Scientist: The target is a bacterial helix-turn-helix protein: MDKKEKIKQDFGSHLQKLRVSKDLSIRKLASRSNLEYSQVQRIEQGKVNITLSTIHALAEGLEISTAELFTY

The starting nanobody, numbered sequentially along its chain, is: QVQLVESGGGLVQAGGSLRLSCAASGATISDYDMTWFRQAPGKEREFVAAVLYVGGDTTYLPSVKGRFTISRDNAKNTVYLQMSSLKPEDTAVYYCGGYDYNDSSDDGDKRYWGQGTQVTVSS

Modelled complex:
Amino acid sequence: MDKKEKIKQDFGSHLQKLRVSKDLSIRKLASRSNLEYSQVQRIEQGKVNITLSTIHALAEGLEISTAELFTY
Amino acid sequence: QVQLVESGGGLVQAGGSLRLSCAASGATISDYDMTWFRQAPGKEREFVAAVLYVGGDTTYLPSVKGRFTISRDNAKNTVYLQMSSLKPEDTAVYYCGGYDYNDSSDDGDKRYWGQGTQVTVSS
Repeated sequence: MDKKEKIKQDFGSHLQKLRVSKDLSIRKLASRSNLEYSQVQRIEQGKVNITLSTIHALAEGLEISTAELFTY
Repeated sequence: QVQLVESGGGLVQAGGSLRLSCAASGATISDYDMTWFRQAPGKEREFVAAVLYVGGDTTYLPSVKGRFTISRDNAKNTVYLQMSSLKPEDTAVYYCGGYDYNDSSDDGDKRYWGQGTQVTVSS
């Protein structure tokens, strides 16, 4: 697995863990983040190289800092 | 329709072990993020552990990591929480829950919970 694929998979795994620990469905996180359900789903599956604005949207939906999103 | 039934709780001495079970019907648990939460009297519900749909990975509340193990048996449609080195502070009602990972409908927000199983850890 190349470096780019591992970066996406590691972030997706961490996002999934944060979401479930906050008792959120994919649909609830997507709604809070103003993202589509399929966007959150693909991010968690490690299939997407996400944009900076998407990172901030996810942090807002999880009610955490962007720094906390990358602490794993 | 979807029903989760917890079992395996009880009274145990500090340092002891228990295995909780969550049997599901009306749903295939391999399609779900499956979780355990607990609630002690007068406290808010607290996340304990999850086994995740994507990759089958697990995550734990820091204070139980290394003592509790979540697992699932898809053939039996059952999730387990193996608890060891139990402490009085682990005393709570334990709830099994889940979200269908692939249900994008309004019903996908529906959180399925069991009725809970009491765990009491005495000194």

Colleague: All structures and binding changes here come from computational modelling, not measurement.

Scientist: Give a verdict on V54I/T59Y: tighter, looser or the same binding?

Colleague: Looser, by prediction. In the binder's CDR2, I54 reaches target E44 but loses valine's backbone hydrogen bond to Q16, while Y59 adds contact with target S21. Binder Y53 also loses its bond to Q16, and F47 and A50 leave target V20. The extra bulk may unseat the loop, though neither substitution can be blamed alone.

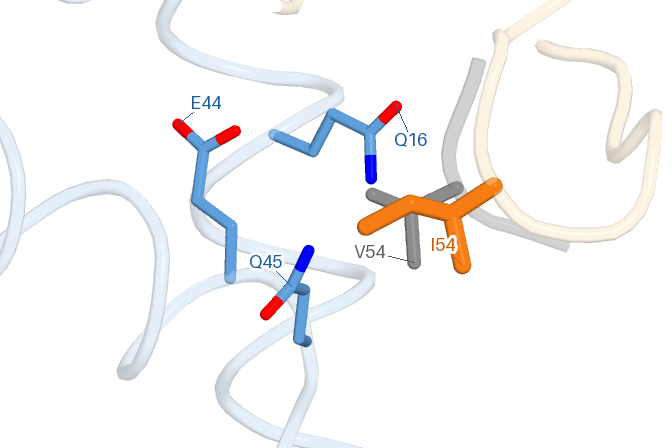
V54I beside target Q16, E44 and Q45, with the old side chain gray, the new one orange and target residues blue. Throughout, dashed lines are the polar contacts of just the one model drawn; some don't hold up in repeat predictions, and the text doesn't count them.

Scientist: Does L52H improve affinity?

Colleague: No, predicted affinity drops sharply. L52, in CDR2, lies against Q16, K17 and V20 on a target helix. With histidine, the model cannot place the binder reliably. A polar ring probably fits that patch less well than a greasy leucine.

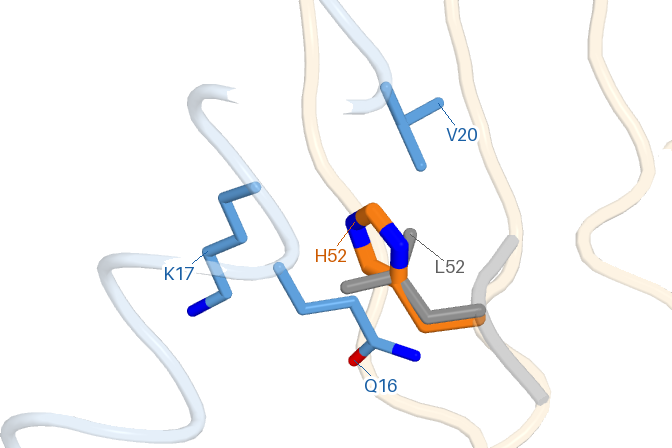
L52H with target Q16, K17 and V20.

Scientist: How's binding affected by N102V?

Colleague: Negatively, the model says. N102 in CDR3 hydrogen-bonds to target Q41, which valine's side chain cannot do. Binder D33 gains a bond to target Q16, but CDR2 loses its backbone bonds to Q16 and its salt bridge to K17. The small polar amide may help position the whole binder.

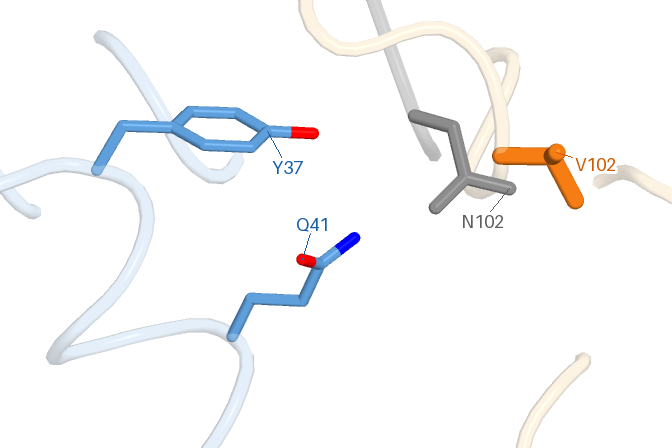
N102V with target Y37 and Q41.

Scientist: What's the verdict on L52F?

Colleague: Much looser in the prediction. Leucine's fit against target Q16, K17 and V20 gives way to an uncertain binding position. Phenylalanine is hydrophobic too, so shape seems to matter as well as greasiness.

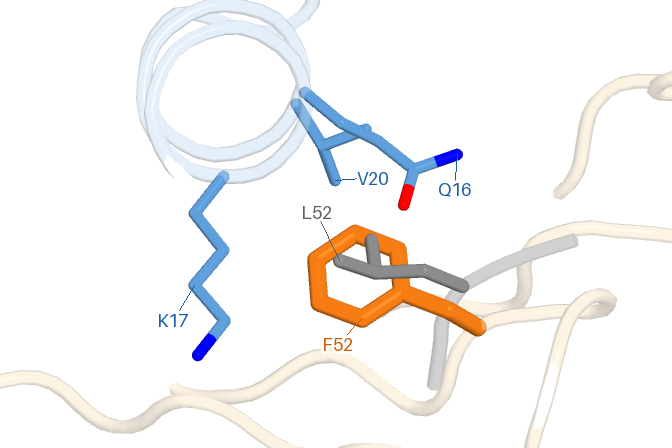
L52F with target Q16, K17 and V20.

Scientist: Can you tell me whether Y101R raises affinity?

Colleague: No, computed affinity falls. Y101 in CDR3 rests against target I26, Q41 and E44 and hydrogen-bonds to E44. Arginine keeps the backbone bond to target Y37 and forms a salt bridge with E44, but loses the ring's packing and approaches the positive target R19. CDR2's backbone bonds to Q16 also go. The new charge pair apparently cannot cover those costs.

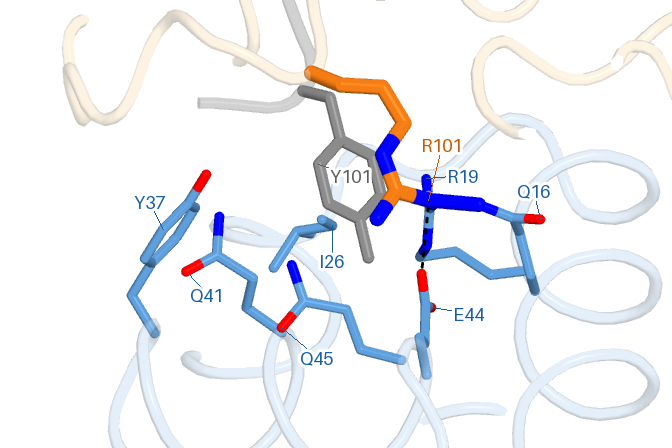
Y101R among target R19, I26, Y37, Q41 and E44.

Scientist: What does L52A/S105K do to binding?

Colleague: It is predicted to weaken greatly, with no dependable placement. Alanine removes most of the side chain that met target Q16, K17 and V20. In CDR3, S105 only grazed target R27, and lysine could bring like charges together there. Either might contribute.

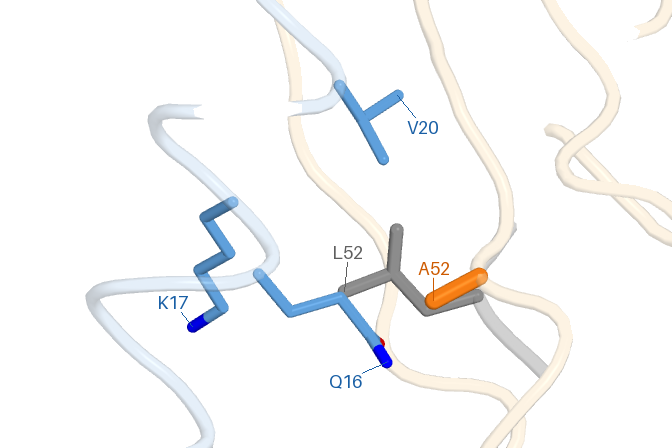
L52A with target Q16, K17 and V20.

Scientist: Tighter, looser or the same with Y53A/D103S?

Colleague: Far looser, as modelled, and the binding position becomes uncertain. Y53 in CDR2 bonded to target Q16 through its backbone, and D103 in CDR3 merely brushed target Y37. Alanine retains that backbone, so the contacts don't explain a loss this large.

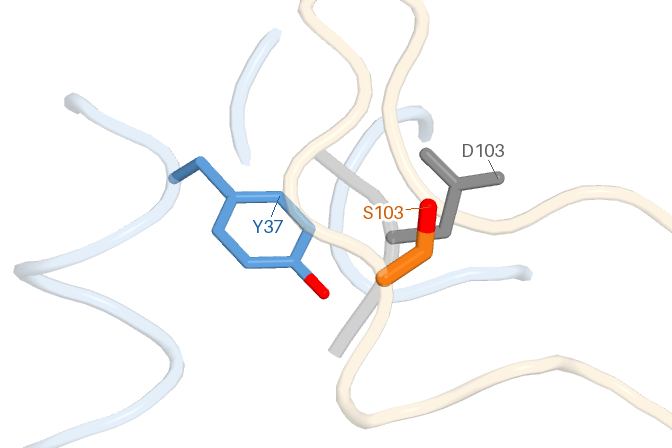
D103S near target Y37, with the variant laid onto the earlier design's pose.

Scientist: Does affinity improve with D33R?

Colleague: No, the prediction is a steep drop. D33 in CDR1 forms a salt bridge with target R19 and touches V20. No reliable arrangement emerges with arginine, plausibly because reversing the charge turns attraction into repulsion.

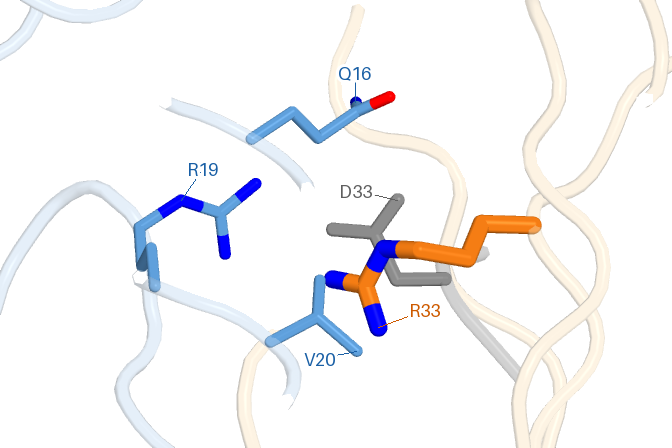
D33R with target Q16, R19 and V20.

Scientist: How does binding respond to Y101L/G108D?

Colleague: Very negatively, by prediction, leaving no trustworthy complex. Leucine lacks the ring that lay against target I26 and Q41, and it cannot bond to E44. Aspartate adds charge and restricts CDR3 where glycine skimmed target S25. This round can't separate those effects.

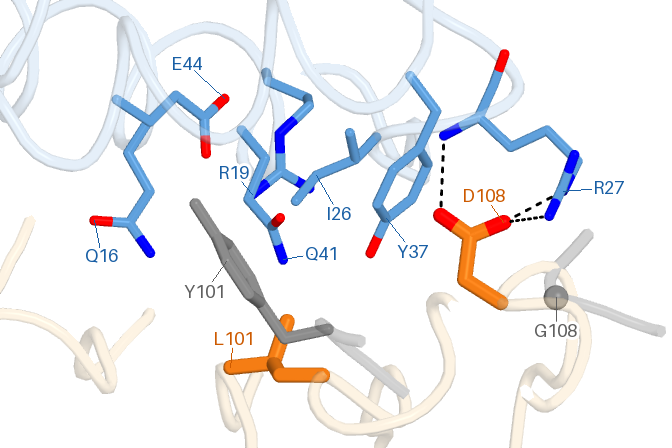
Y101L/G108D with target residues including I26, R27, Q41 and E44.

Scientist: Your verdict on L52T?

Colleague: Predicted binding is much looser, and the binder finds no convincing position. Threonine is shorter and more polar than leucine, so it probably covers target Q16, K17 and V20 poorly.

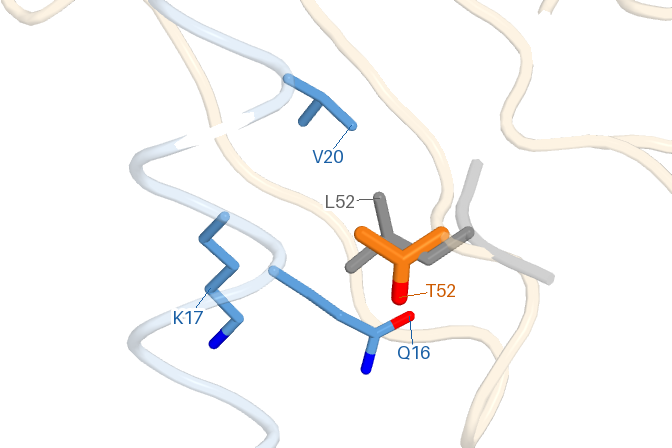
L52T with target Q16, K17 and V20.

Scientist: Is affinity any higher with Y101D?

Colleague: No, modelled affinity plunges, and the placement is unreliable. Aspartate gives up the ring's contact with target I26 and Q41 and puts a negative charge where tyrosine bonded to the acidic E44. Since arginine also fared worse, this site seems to prefer a large, neutral side chain.

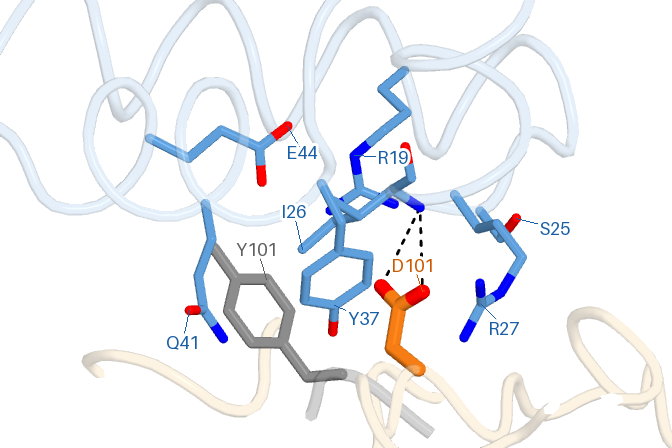
Y101D among target residues including I26, Q41 and E44.

Scientist: How's binding affected by L52I/D103E?

Colleague: Severely for the worse, the model predicts, with no clear binding arrangement. Isoleucine branches closer to the backbone than leucine, which could spoil the fit against target Q16, K17 and V20. Glutamate lengthens a side chain that hardly met target Y37. The earlier rounds make me suspect position 52, but it isn't isolated here.

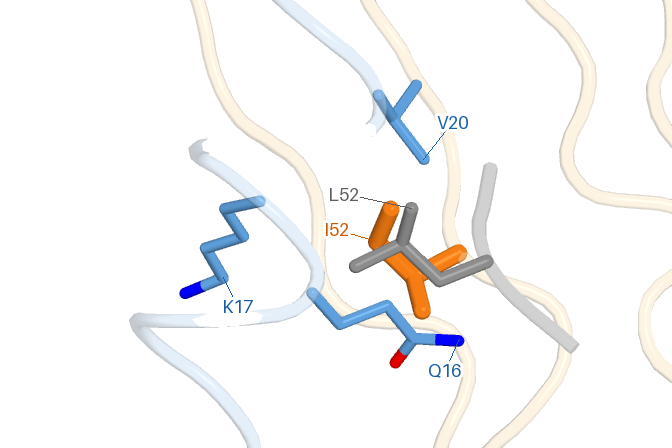
L52I with target Q16, K17 and V20.

Scientist: Give a verdict on A50S/Y101F.

Colleague: Much looser, by computation, and the complex is poorly defined. Serine adds a hydroxyl where A50 in CDR2 touched the hydrophobic target V20. Phenylalanine keeps the ring at 101 but lacks the hydroxyl for bonding to target E44. Either small change in polarity could be costly.

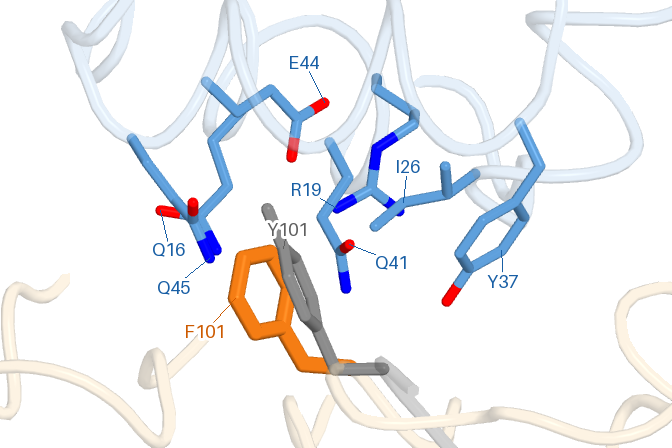
Y101F among target residues including I26, Q41 and E44.

Scientist: Does G108R improve affinity?

Colleague: No, predicted affinity is about steady. Glycine scarcely reached target S25, and arginine makes no lasting contact, suggesting it points into solvent. Binder D109 loses its salt bridge to target R27 at little apparent cost. The starting sequence remains the working design.

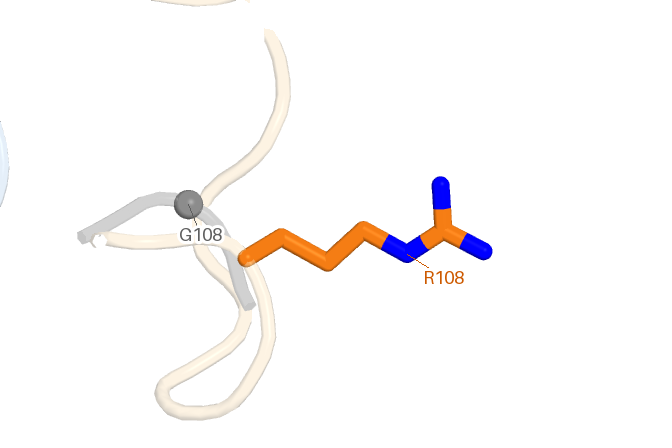
G108R, with no target residue close enough to be drawn.

Scientist: What happens to binding with V54G?

Colleague: It is predicted to strengthen, so V54G enters the working design. Valine touched target Q16 and Q45 and made a backbone bond to Q16, whereas glycine has no consistent contact. Binder D33 gains a hydrogen bond to Q16, while D57 stops packing against target K17. The contacts alone don't account for the gain. A smaller, more flexible residue may let CDR2 settle, which would also fit the poorer result when isoleucine was there.

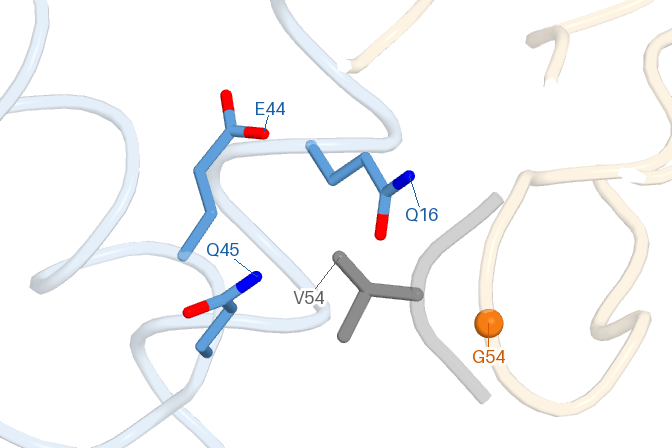
V54G with target Q16, E44 and Q45.

Scientist: On that background, is Y99R tighter, looser or the same?

Colleague: Tighter in the model, and it is carried forward. Y99 in CDR3 lay along the target loop of D23, L24 and S25, hydrogen-bonding to D23. Arginine keeps the bond to D23's backbone and the contact with S25, and forms a salt bridge with D23. Binder D57 packs against target K17 again. The charge pairing seems to outweigh both the closeness of target R19 and a lost salt bridge between binder D106 and target R27.

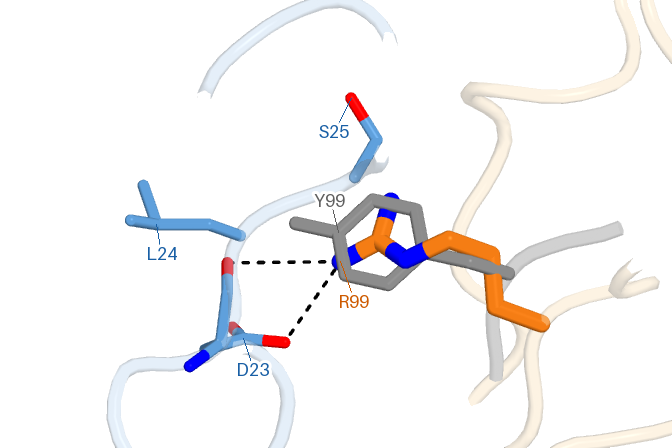
Y99R with target D23, L24 and S25.

Scientist: Does adding S104R/R111Q improve affinity?

Colleague: Yes, predicted affinity rises, and both CDR3 substitutions join the working design. R104 keeps serine's backbone bond to target R27 and its contact with Y37, where a longer side chain might cover more of the ring. Q111 replaces a salt bridge to target D23 with a hydrogen bond. With binder R99 already paired to D23, a neutral neighbor may ease the crowding of positive charges. Neither substitution can take the credit alone.

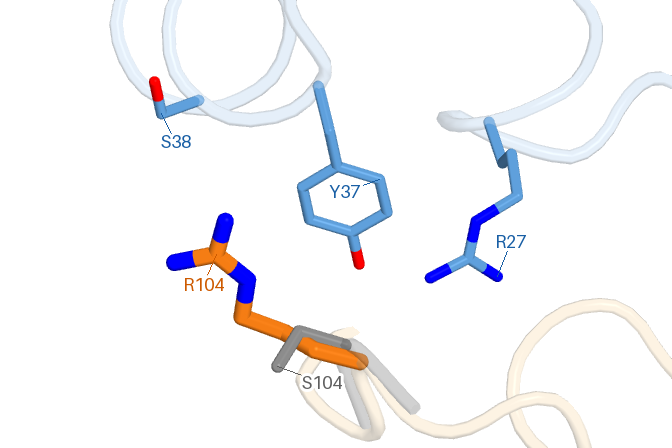
S104R with target R27, Y37 and S38.

Scientist: How's binding affected by D109S?

Colleague: It isn't much, by prediction, so the working design keeps its aspartate. D109 in CDR3 hydrogen-bonds to target S25 and forms a salt bridge with R27. Serine only brushes S25, and binder S105 loses a backbone bond to R27. Those interactions may be exposed enough that water competes for them, leaving little net benefit.

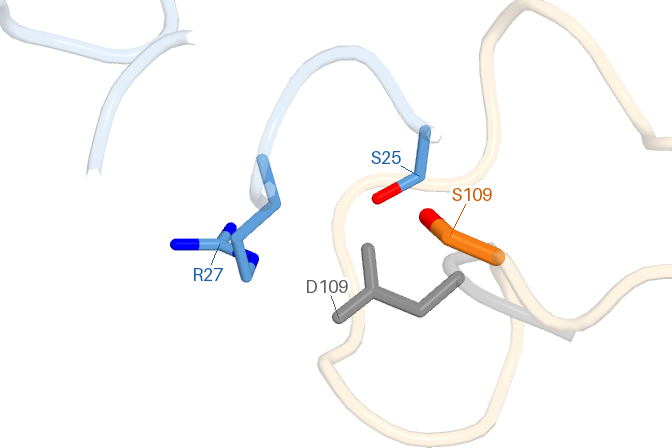
D109S with target S25 and R27.

Scientist: Which design comes out best overall?

Colleague: The one carrying V54G/Y99R/S104R/R111Q. It is predicted to bind far better than the start, with a confidently modelled interface.

Its sequence is: QVQLVESGGGLVQAGGSLRLSCAASGATISDYDMTWFRQAPGKEREFVAAVLYGGGDTTYLPSVKGRFTISRDNAKNTVYLQMSSLKPEDTAVYYCGGRDYNDRSDDGDKQYWGQGTQVTVSS

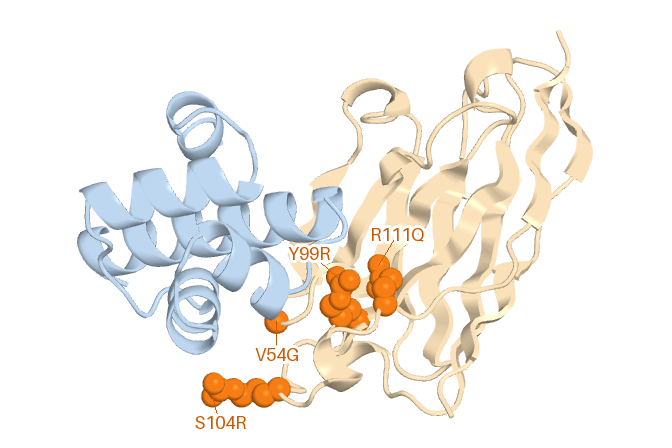
The whole final complex, with the target pale blue, the binder pale orange and the side chains that differ from the start as orange spheres.

Scientist: So what does this target want from a binder?

Colleague: Along the target helix bearing Q16, K17, R19 and V20, the predictions favor leucine at binder position 52, an acidic residue at 33 to meet R19, and glycine over valine at 54. Against target I26, Q41 and E44, they favor tyrosine at 101 and a hydrogen-bonding asparagine at 102.

At target D23, they favor arginine at binder position 99, with the neutral Q111 and R104 against target Y37 supported only as a pair. Positions 108 and 109 look more forgiving, and the binder's salt bridges to target R27 appear dispensable.

The predictions argue against reshaping L52, reversing the charge at 33, putting either charge at 101, or making 102 hydrophobic. A new salt bridge seems to help only where the surrounding fit survives.